# Shaping a helical minibinder against an EF-hand protein

The target is an EF-hand domain-containing protein from Pentapetalae: MDKVAQYERVFNHFDANGDGKISPLELQQCVRAIGGELSLTEAEVAVEHLDSDGDGLLCLDDFVKFVDGGREEEKVNDLKEAFNMYVMDDGCGFSCITPKSLKRMLSRLGESKSVDDCKVMISRFDLNGDGVLNFDEFKVMML

The starting design is a 63-residue minibinder with two helices: SPAEIEYLILRKGVFLVVKTYKKVLKHAKRQGASKKSYNKLHKRKFIATQKAVAFFFFFLLNN

In silico complex, binder last:
Amino acid sequence: MDKVAQYERVFNHFDANGDGKISPLELQQCVRAIGGELSLTEAEVAVEHLDSDGDGLLCLDDFVKFVDGGREEEKVNDLKEAFNMYVMDDGCGFSCITPKSLKRMLSRLGESKSVDDCKVMISRFDLNGDGVLNFDEFKVMML
Amino acid sequence: SPAEIEYLILRKGVFLVVKTYKKVLKHAKRQGASKKSYNKLHKRKFIATQKAVAFFFFFLLNN
């Protein structure tokens, strides 16, 4: 499936009234579904900056440019920012995702996964075999 | 398939959260938001980003 078709499927999932546009309310609902908190006023701000037609709504092209737009460097920087939220506190001093940090994150979602379960998941993407996910491995997962 | 769509939503959702809050933070700074208000908003970005990545990893664990 090409990248545009992937974005269209995501877009249509959030386009609740099927009019081919995403409203600030629908954007708010997207962010909430992913665990964020966004006021309607804040959603209106985000849409205003991205809205090419000036109608207060996002078309598919606006959405694609927002989520996947910009230079490759910008996309990598956005991922680095996300990754840095998981700086390991286990005393290794590296910015990496560990089985313990993954278990802790999942516990915040109400999920009771063992450290061993988290090790198995990490091993799927652990390219250098060190038992943790570094940024390069995270980037491969996300891009 | 429904699983493929959920995977795409969660993966793209990390970018959606980061980029949305970047716009919101930039706007708040341009409007002269107080330091307290700006820091609260930045903390919300941190928590939302953590949750987005955690949802994605949870999906990977179950699929």

Binder helix 1 runs mainly along the target's N-terminal half, past hydrophobic residues such as L27, F66 and V67. Helix 2 faces mostly the C-terminal half, including target Y86, L102, M121 and M141. Charged target residues, among them R9, E42, D78 and E81, also line the site.

All structures and outcomes here come from computational prediction, and none has been measured. Each mutant is compared with the working design, the best one up to that point.

## 1. V14F and K23L

What happens when helix 1 takes V14F and K23L? The mutant is predicted to bind much more tightly and becomes the working design. Valine 14 meets only target M142, whereas phenylalanine also reaches L79 and A82. Leucine 23 keeps the lysine's contacts with target A46 and F66 and adds H49 and L50. Fuller hydrophobic packing probably explains the gain, though neither substitution can be credited alone.

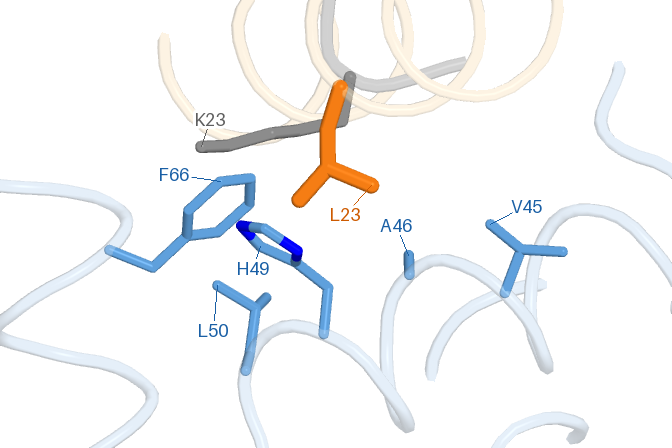
K23L beside target A46, H49, L50 and F66, with the old side chain gray, the new one orange and target residues blue. The close-ups each come from a single predicted structure, whose polar contacts are dashed; a bond that most other predictions lack is treated as absent in the text.

## 2. R11L, K45V and F57L

How do R11L, K45V and F57L fare together? Predicted affinity is far lower. Binder position 11 loses its hydrogen bond to the backbone of target L143, and position 45 its salt bridge with target E81. Leucine 57 touches target F138 and M141 but gives up Y86, L102, M121 and L133, probably leaving that pocket underfilled. Any of these losses could contribute.

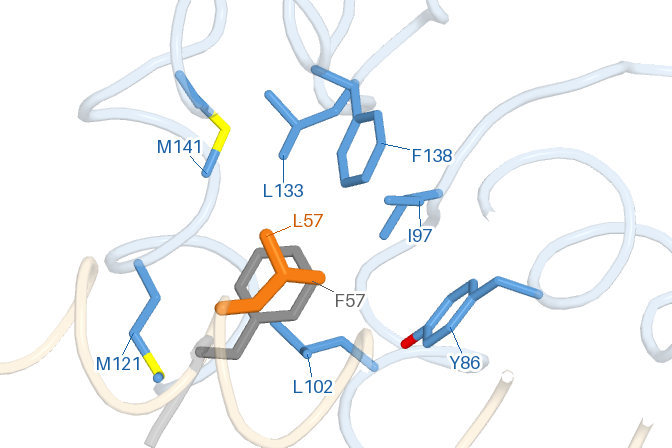
F57L among target Y86, L102, M121, L133, F138 and M141.

## 3. K19I and F58N

What would you expect from K19I with F58N? They are predicted to weaken binding. Isoleucine 19 stays against target F66 and V67 but cannot make the lysine's hydrogen bond to the G69 backbone. Asparagine 58 offers a hydrogen bond to target E111, which may be poor compensation for the ring's packing against L106, E111, K113 and M121.

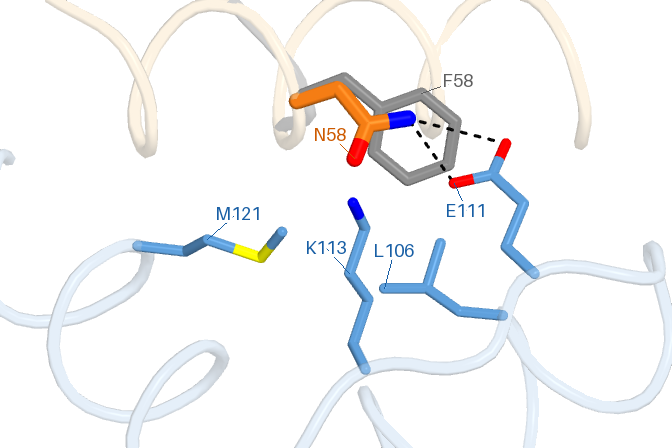
F58N with target L106, E111, K113 and M121.

## 4. L16M and F57Y

Do two conservative substitutions, L16M and F57Y, make a difference? Predicted binding is greatly reduced. Methionine 16 keeps target L27 but trades F63, F66 and V67 for C30 and V31. Tyrosine 57 retains most of its pocket but loses target Y86. Both the shifted packing and a hydroxyl among nonpolar side chains are plausible costs.

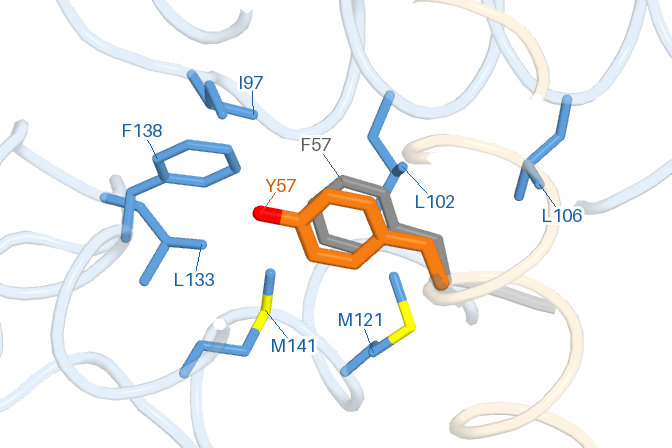
F57Y among target L102, M121, L133 and M141.

## 5. Q50F and F57G

Suppose one ring is added and another removed, with Q50F and F57G: what follows? The pair is predicted to be severely damaging. Glycine 57 vacates the pocket, only grazing target Y86. Phenylalanine 50 keeps target M85 but loses M105, L109 and the hydrogen bond from its backbone to Y86. The new ring apparently does nothing to replace the old.

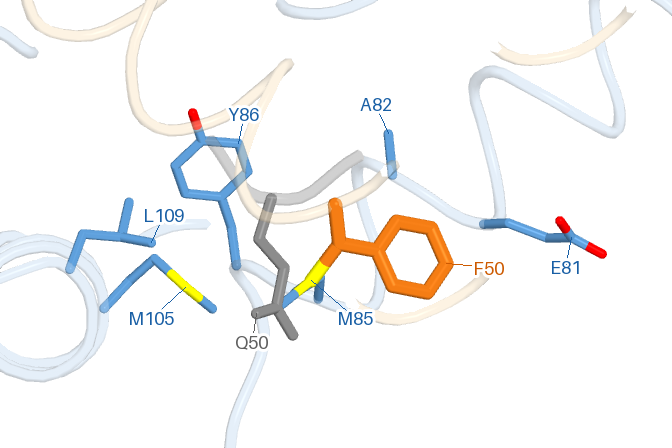
Q50F near target M85, Y86, M105 and L109.

## 6. E4Q and L60F

Where do E4Q and L60F leave us? Predicted binding is essentially unchanged, and the working design stays. Glutamine 4 gives up the salt bridge with target R9. Phenylalanine 60 meets the same target residues as leucine: R124, F125 and M141. Unless the effects cancel, the salt bridge matters little and the larger side chain adds little.

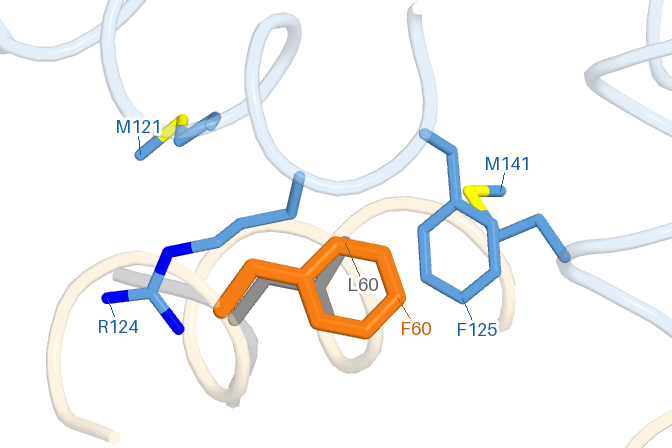
L60F against target R124, F125 and M141.

## 7. I5L, F46K and F58I

How about I5L, F46K and F58I? This combination is predicted to strengthen binding, and all three enter the working design. Leucine 5 still touches target R9, now joined by binder L8, and lysine 46 still lies against target M85. Isoleucine 58 keeps target E111 and K113 but loses L106 and M121. These contacts do not readily explain the gain.

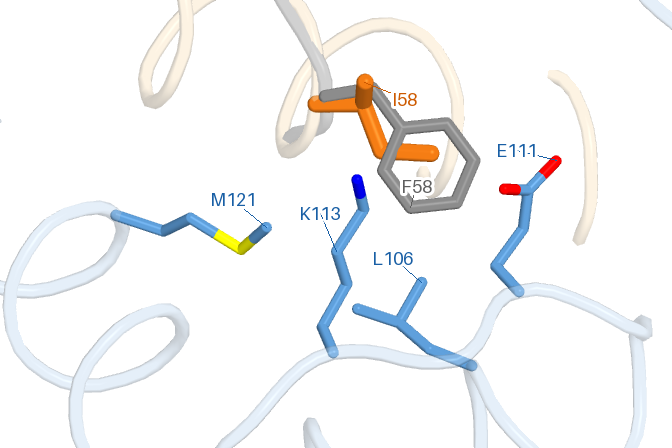
F58I with target L106, E111, K113 and M121.

## 8. K12I and Y21F

What comes of removing polar groups through K12I and Y21F? The substitutions are predicted to be tolerated, without clear benefit, and are not kept. Isoleucine 12 adds target Q6 and F63 to its contacts with target Y7 and V10. Phenylalanine 21 exchanges a hydrogen bond to the target's E37 backbone for contact with L38. Added packing may balance the lost bond.

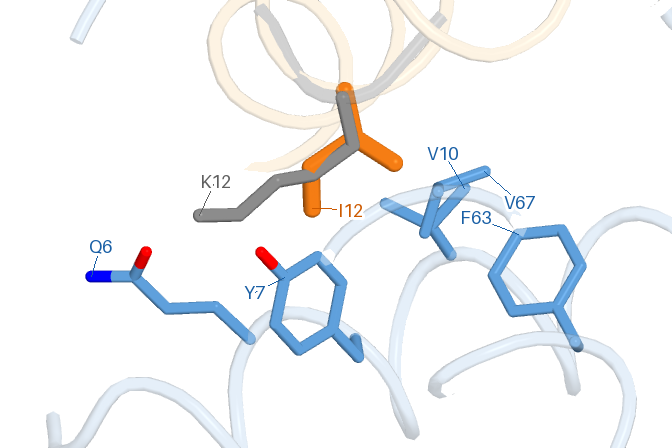
K12I beside target Q6, Y7, V10 and F63.

## 9. R44Y and T49W

How does helix 2 respond to the aromatics of R44Y and T49W? The mutant is predicted to bind much more weakly. Tyrosine 44 loses the arginine's salt bridge with target E42 and hydrogen bond to the E37 backbone. Tryptophan 49 keeps target M85 but leaves A82 for the acidic D78 and E81, perhaps because it is too bulky to sit where threonine does.

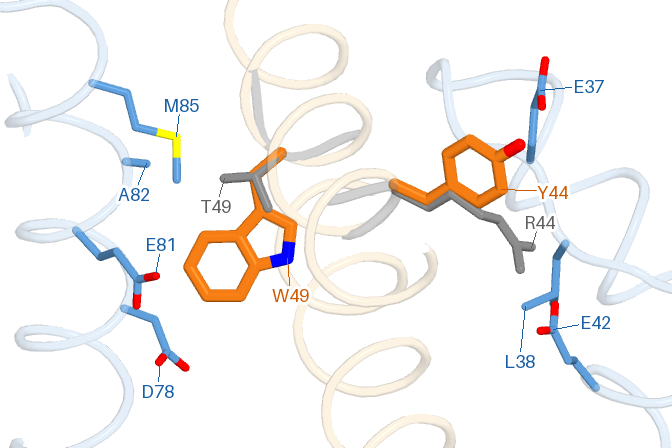
R44Y and T49W with target E37, E42, D78, E81, A82 and M85.

## 10. L8S, R11L and K51E

What do L8S, R11L and K51E do? Predicted affinity falls sharply. Serine 8 retains only faint contact where leucine rests on target Q6 and R9. Leucine 11 touches target M142 but cannot hydrogen-bond to L143. Glutamate 51 keeps the lysine's neighbors, target G35 and L109, although its negative charge may be unfavorable against this acidic protein.

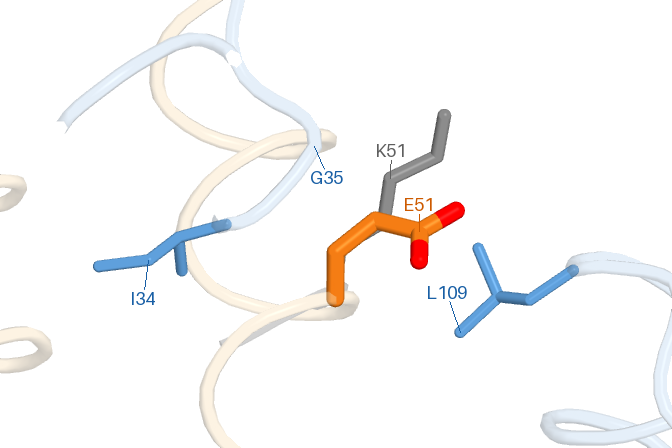
K51E near target I34, G35 and L109.

## 11. E4D and F57Y

What if F57Y is paired with E4D? Predicted binding is reduced. The shorter aspartate 4 loses the salt bridge with target R9, while tyrosine 57 keeps all the phenylalanine's contacts. Since mutant 6 loses that bridge without evident cost, suspicion falls on placing a hydroxyl in the hydrophobic pocket, though F57Y is not tested alone.

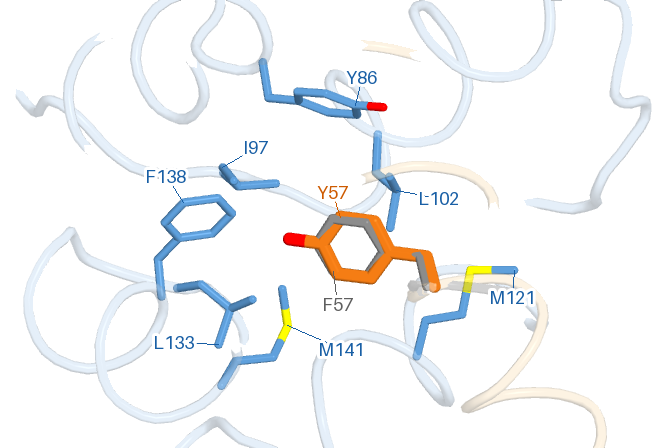
F57Y among target Y86, L102, M121, L133 and M141.

## 12. F55K and F56I

Which way do the adjacent F55K and F56I move things? They are predicted to be advantageous, and both join the working design. Lysine 55 keeps target I34 and loses G35; isoleucine 56 keeps target M141 and M142. Elsewhere, binder Y7 gains contact with target F125 and a hydrogen bond to the M141 backbone. A smaller residue 56 may let helix 1 settle closer, and the added positive charge may also help.

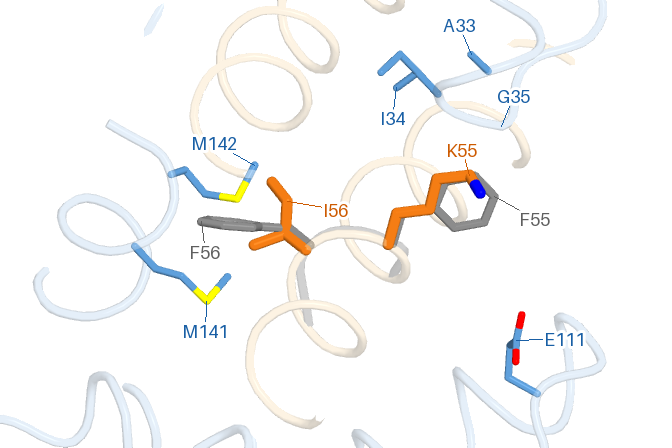
F55K and F56I with target I34, G35, M141 and M142.

## 13. K19L and I56W

What is the effect of K19L with I56W? They are predicted to weaken binding greatly. Leucine 19 keeps target F66 and V67 but loses the hydrogen bond to G69. Tryptophan 56 hydrogen-bonds to the backbone of target M141, while binder Y7 loses its own bond there and its contact with target F125. The large ring may be crowding that tyrosine out.

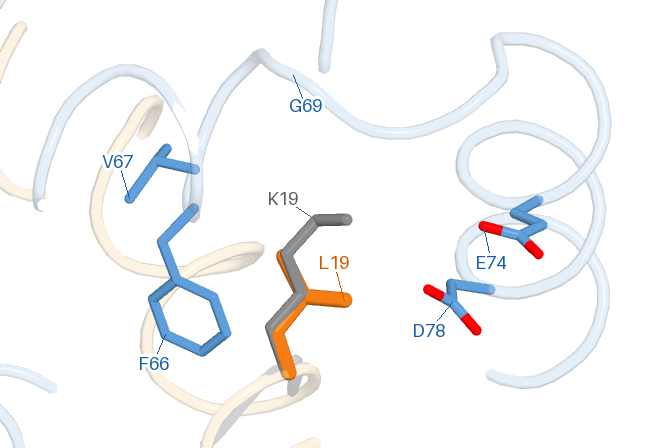
K19L beside target F66, V67 and G69.

## 14. Y7F and R11K

Do Y7F and R11K shift the balance? Predicted affinity is about the same, and neither is retained. Phenylalanine 7 stays against target F125, and lysine 11 against target M142 and L143, but both positions lose their hydrogen bonds to the target backbone. Those bonds seem dispensable when packing and charge remain.

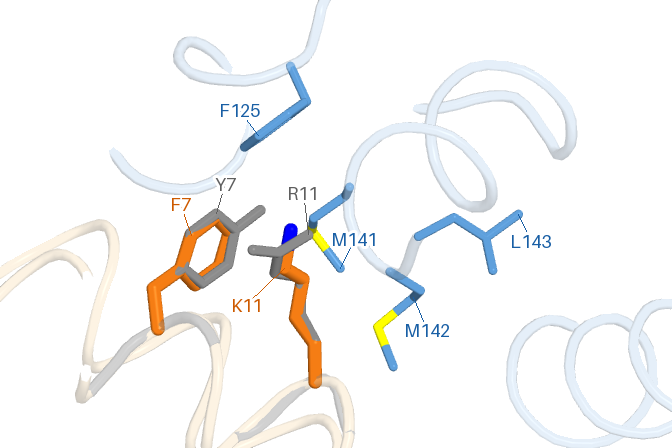
Y7F and R11K with target F125, M141, M142 and L143.

## 15. R11K and F14Y

And if R11K comes with F14Y? Predicted binding hardly changes, so the working design stands. Here lysine 11 preserves the arginine's hydrogen bond to target L143. Tyrosine 14 keeps target L79, A82 and M142 and bonds to the D78 backbone. Finding a partner may just repay the cost of taking its hydroxyl out of water.

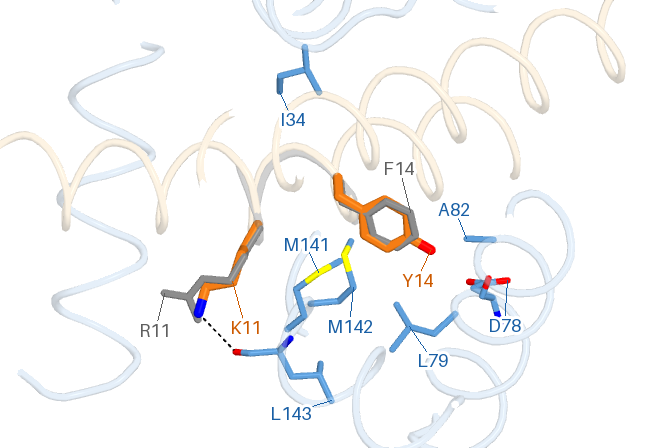
F14Y and R11K near target D78, L79, A82, M142 and L143.

## 16. H27L, R44N and I56M

How do H27L, R44N and I56M compare? They are predicted to be roughly neutral and are not carried forward. Leucine 27 keeps target V45 and adds H49, and methionine 56 keeps target M141 and M142. Asparagine 44 loses the arginine's bonds to target E37 and E42. That points toward T49W as the larger problem in mutant 9, unless gains here mask a loss.

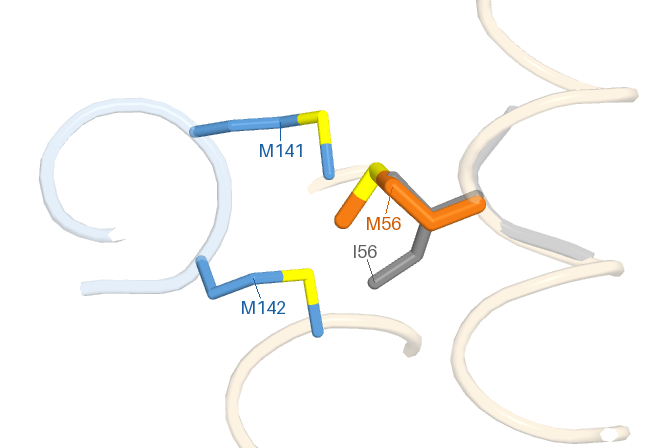
I56M against target M141 and M142.

## 17. K19V, L60V and N63Y

What should we expect of K19V, L60V and N63Y? The mutant is predicted to bind more weakly. Valine 19 keeps target F66 but loses V67 and the bond to G69. Valine 60 trades target M141 for M121, and residue 63 loses its backbone hydrogen bond to target R124. Losing binder K19 again accompanies a decline, though never in isolation.

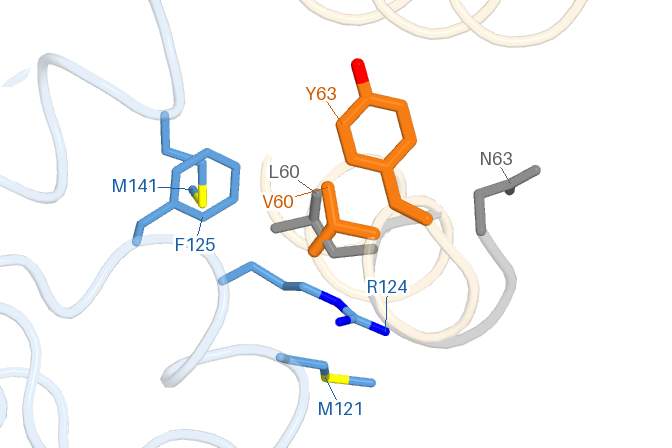
L60V and N63Y with target M121, R124, F125 and M141.

## 18. A48H and L61T

What results from A48H with L61T? Predicted affinity is lower. Alanine 48 scarcely reaches the target, whereas histidine contacts target G36 and E37 and hydrogen-bonds to the latter's backbone. Threonine 61, however, keeps only target M121, losing K113, D117 and V120. The lost leucine packing probably outweighs the new contacts.

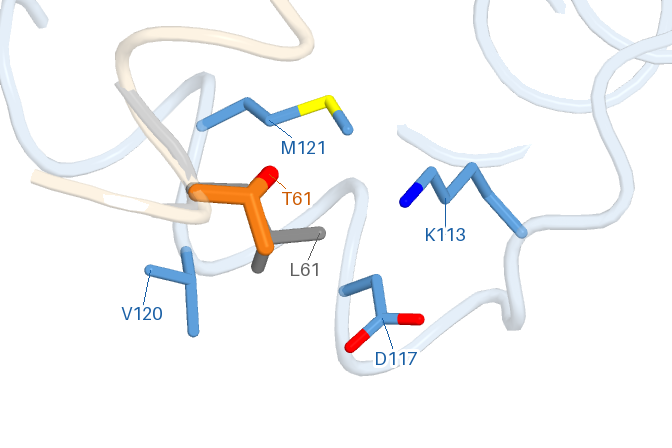
L61T beside target K113, D117, V120 and M121.

## 19. A54D and N63W

How does the interface take A54D and N63W? Predicted binding is much reduced. Aspartate 54 adds a side-chain hydrogen bond to target Y86 and contact with L109, but partly burying a charge there may cost more than these provide. Tryptophan 63 loses the backbone hydrogen bond to target R124 and only brushes that residue.

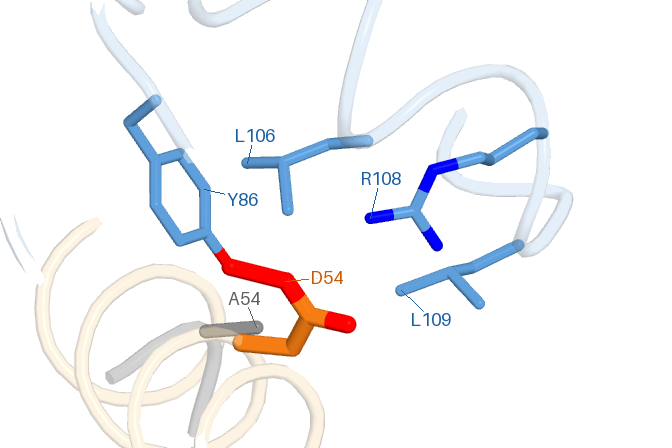
A54D near target Y86, L106, R108 and L109.

## What this target wants from a binder

The best design overall is mutant 12, which carries I5L, V14F, K23L, F46K, F55K, F56I and F58I. It is predicted to bind much more tightly than the start, with a confidently modelled interface.

Its sequence is: SPAELEYLILRKGFFLVVKTYKLVLKHAKRQGASKKSYNKLHKRKKIATQKAVAKIFIFLLNN

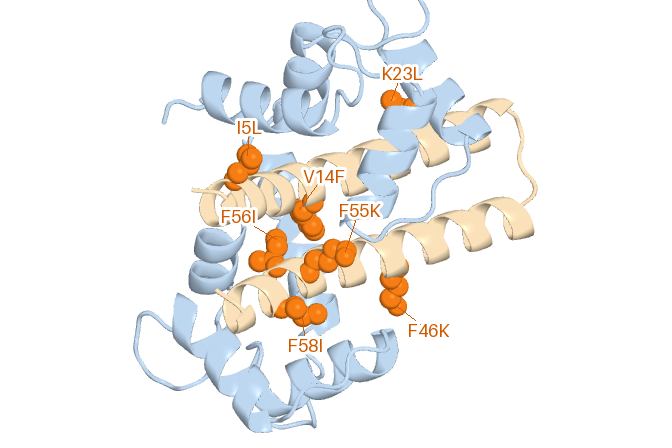
The whole final complex, with the target pale blue, the binder pale orange and side chains that differ from the start as orange spheres.

Because every mutant combines substitutions, preferences at single positions are inferences. On binder helix 1, the predictions favor an aromatic ring at 14 against target L79, A82 and M142, and leucines at 16 and 23 around target F66. They also favor a positive side chain at binder position 11, near the target's C-terminus, and lysine at 19, which supplies both packing and a hydrogen bond.

On helix 2, they favor phenylalanine at 57, in the pocket formed by target Y86, L102, M121, L133 and M141. Around it, the binder does best with medium-sized hydrophobic residues at 56, 58 and 61, and leucine or phenylalanine at 60. Lysine suits positions 46 and 55, while the salt bridges from 4 and 44 appear negotiable.

The predictions argue against shrinking binder residue 57 or giving it a hydroxyl, and against aliphatic replacements at 11 or 19. They also disfavor tryptophan at 49 or 56, aromatics at 63, acidic residues at 51 or 54, and small polar residues at 8, 58 or 61. An extra hydrogen bond is no assurance of higher predicted affinity: the side chain that makes it also has to fit its surroundings.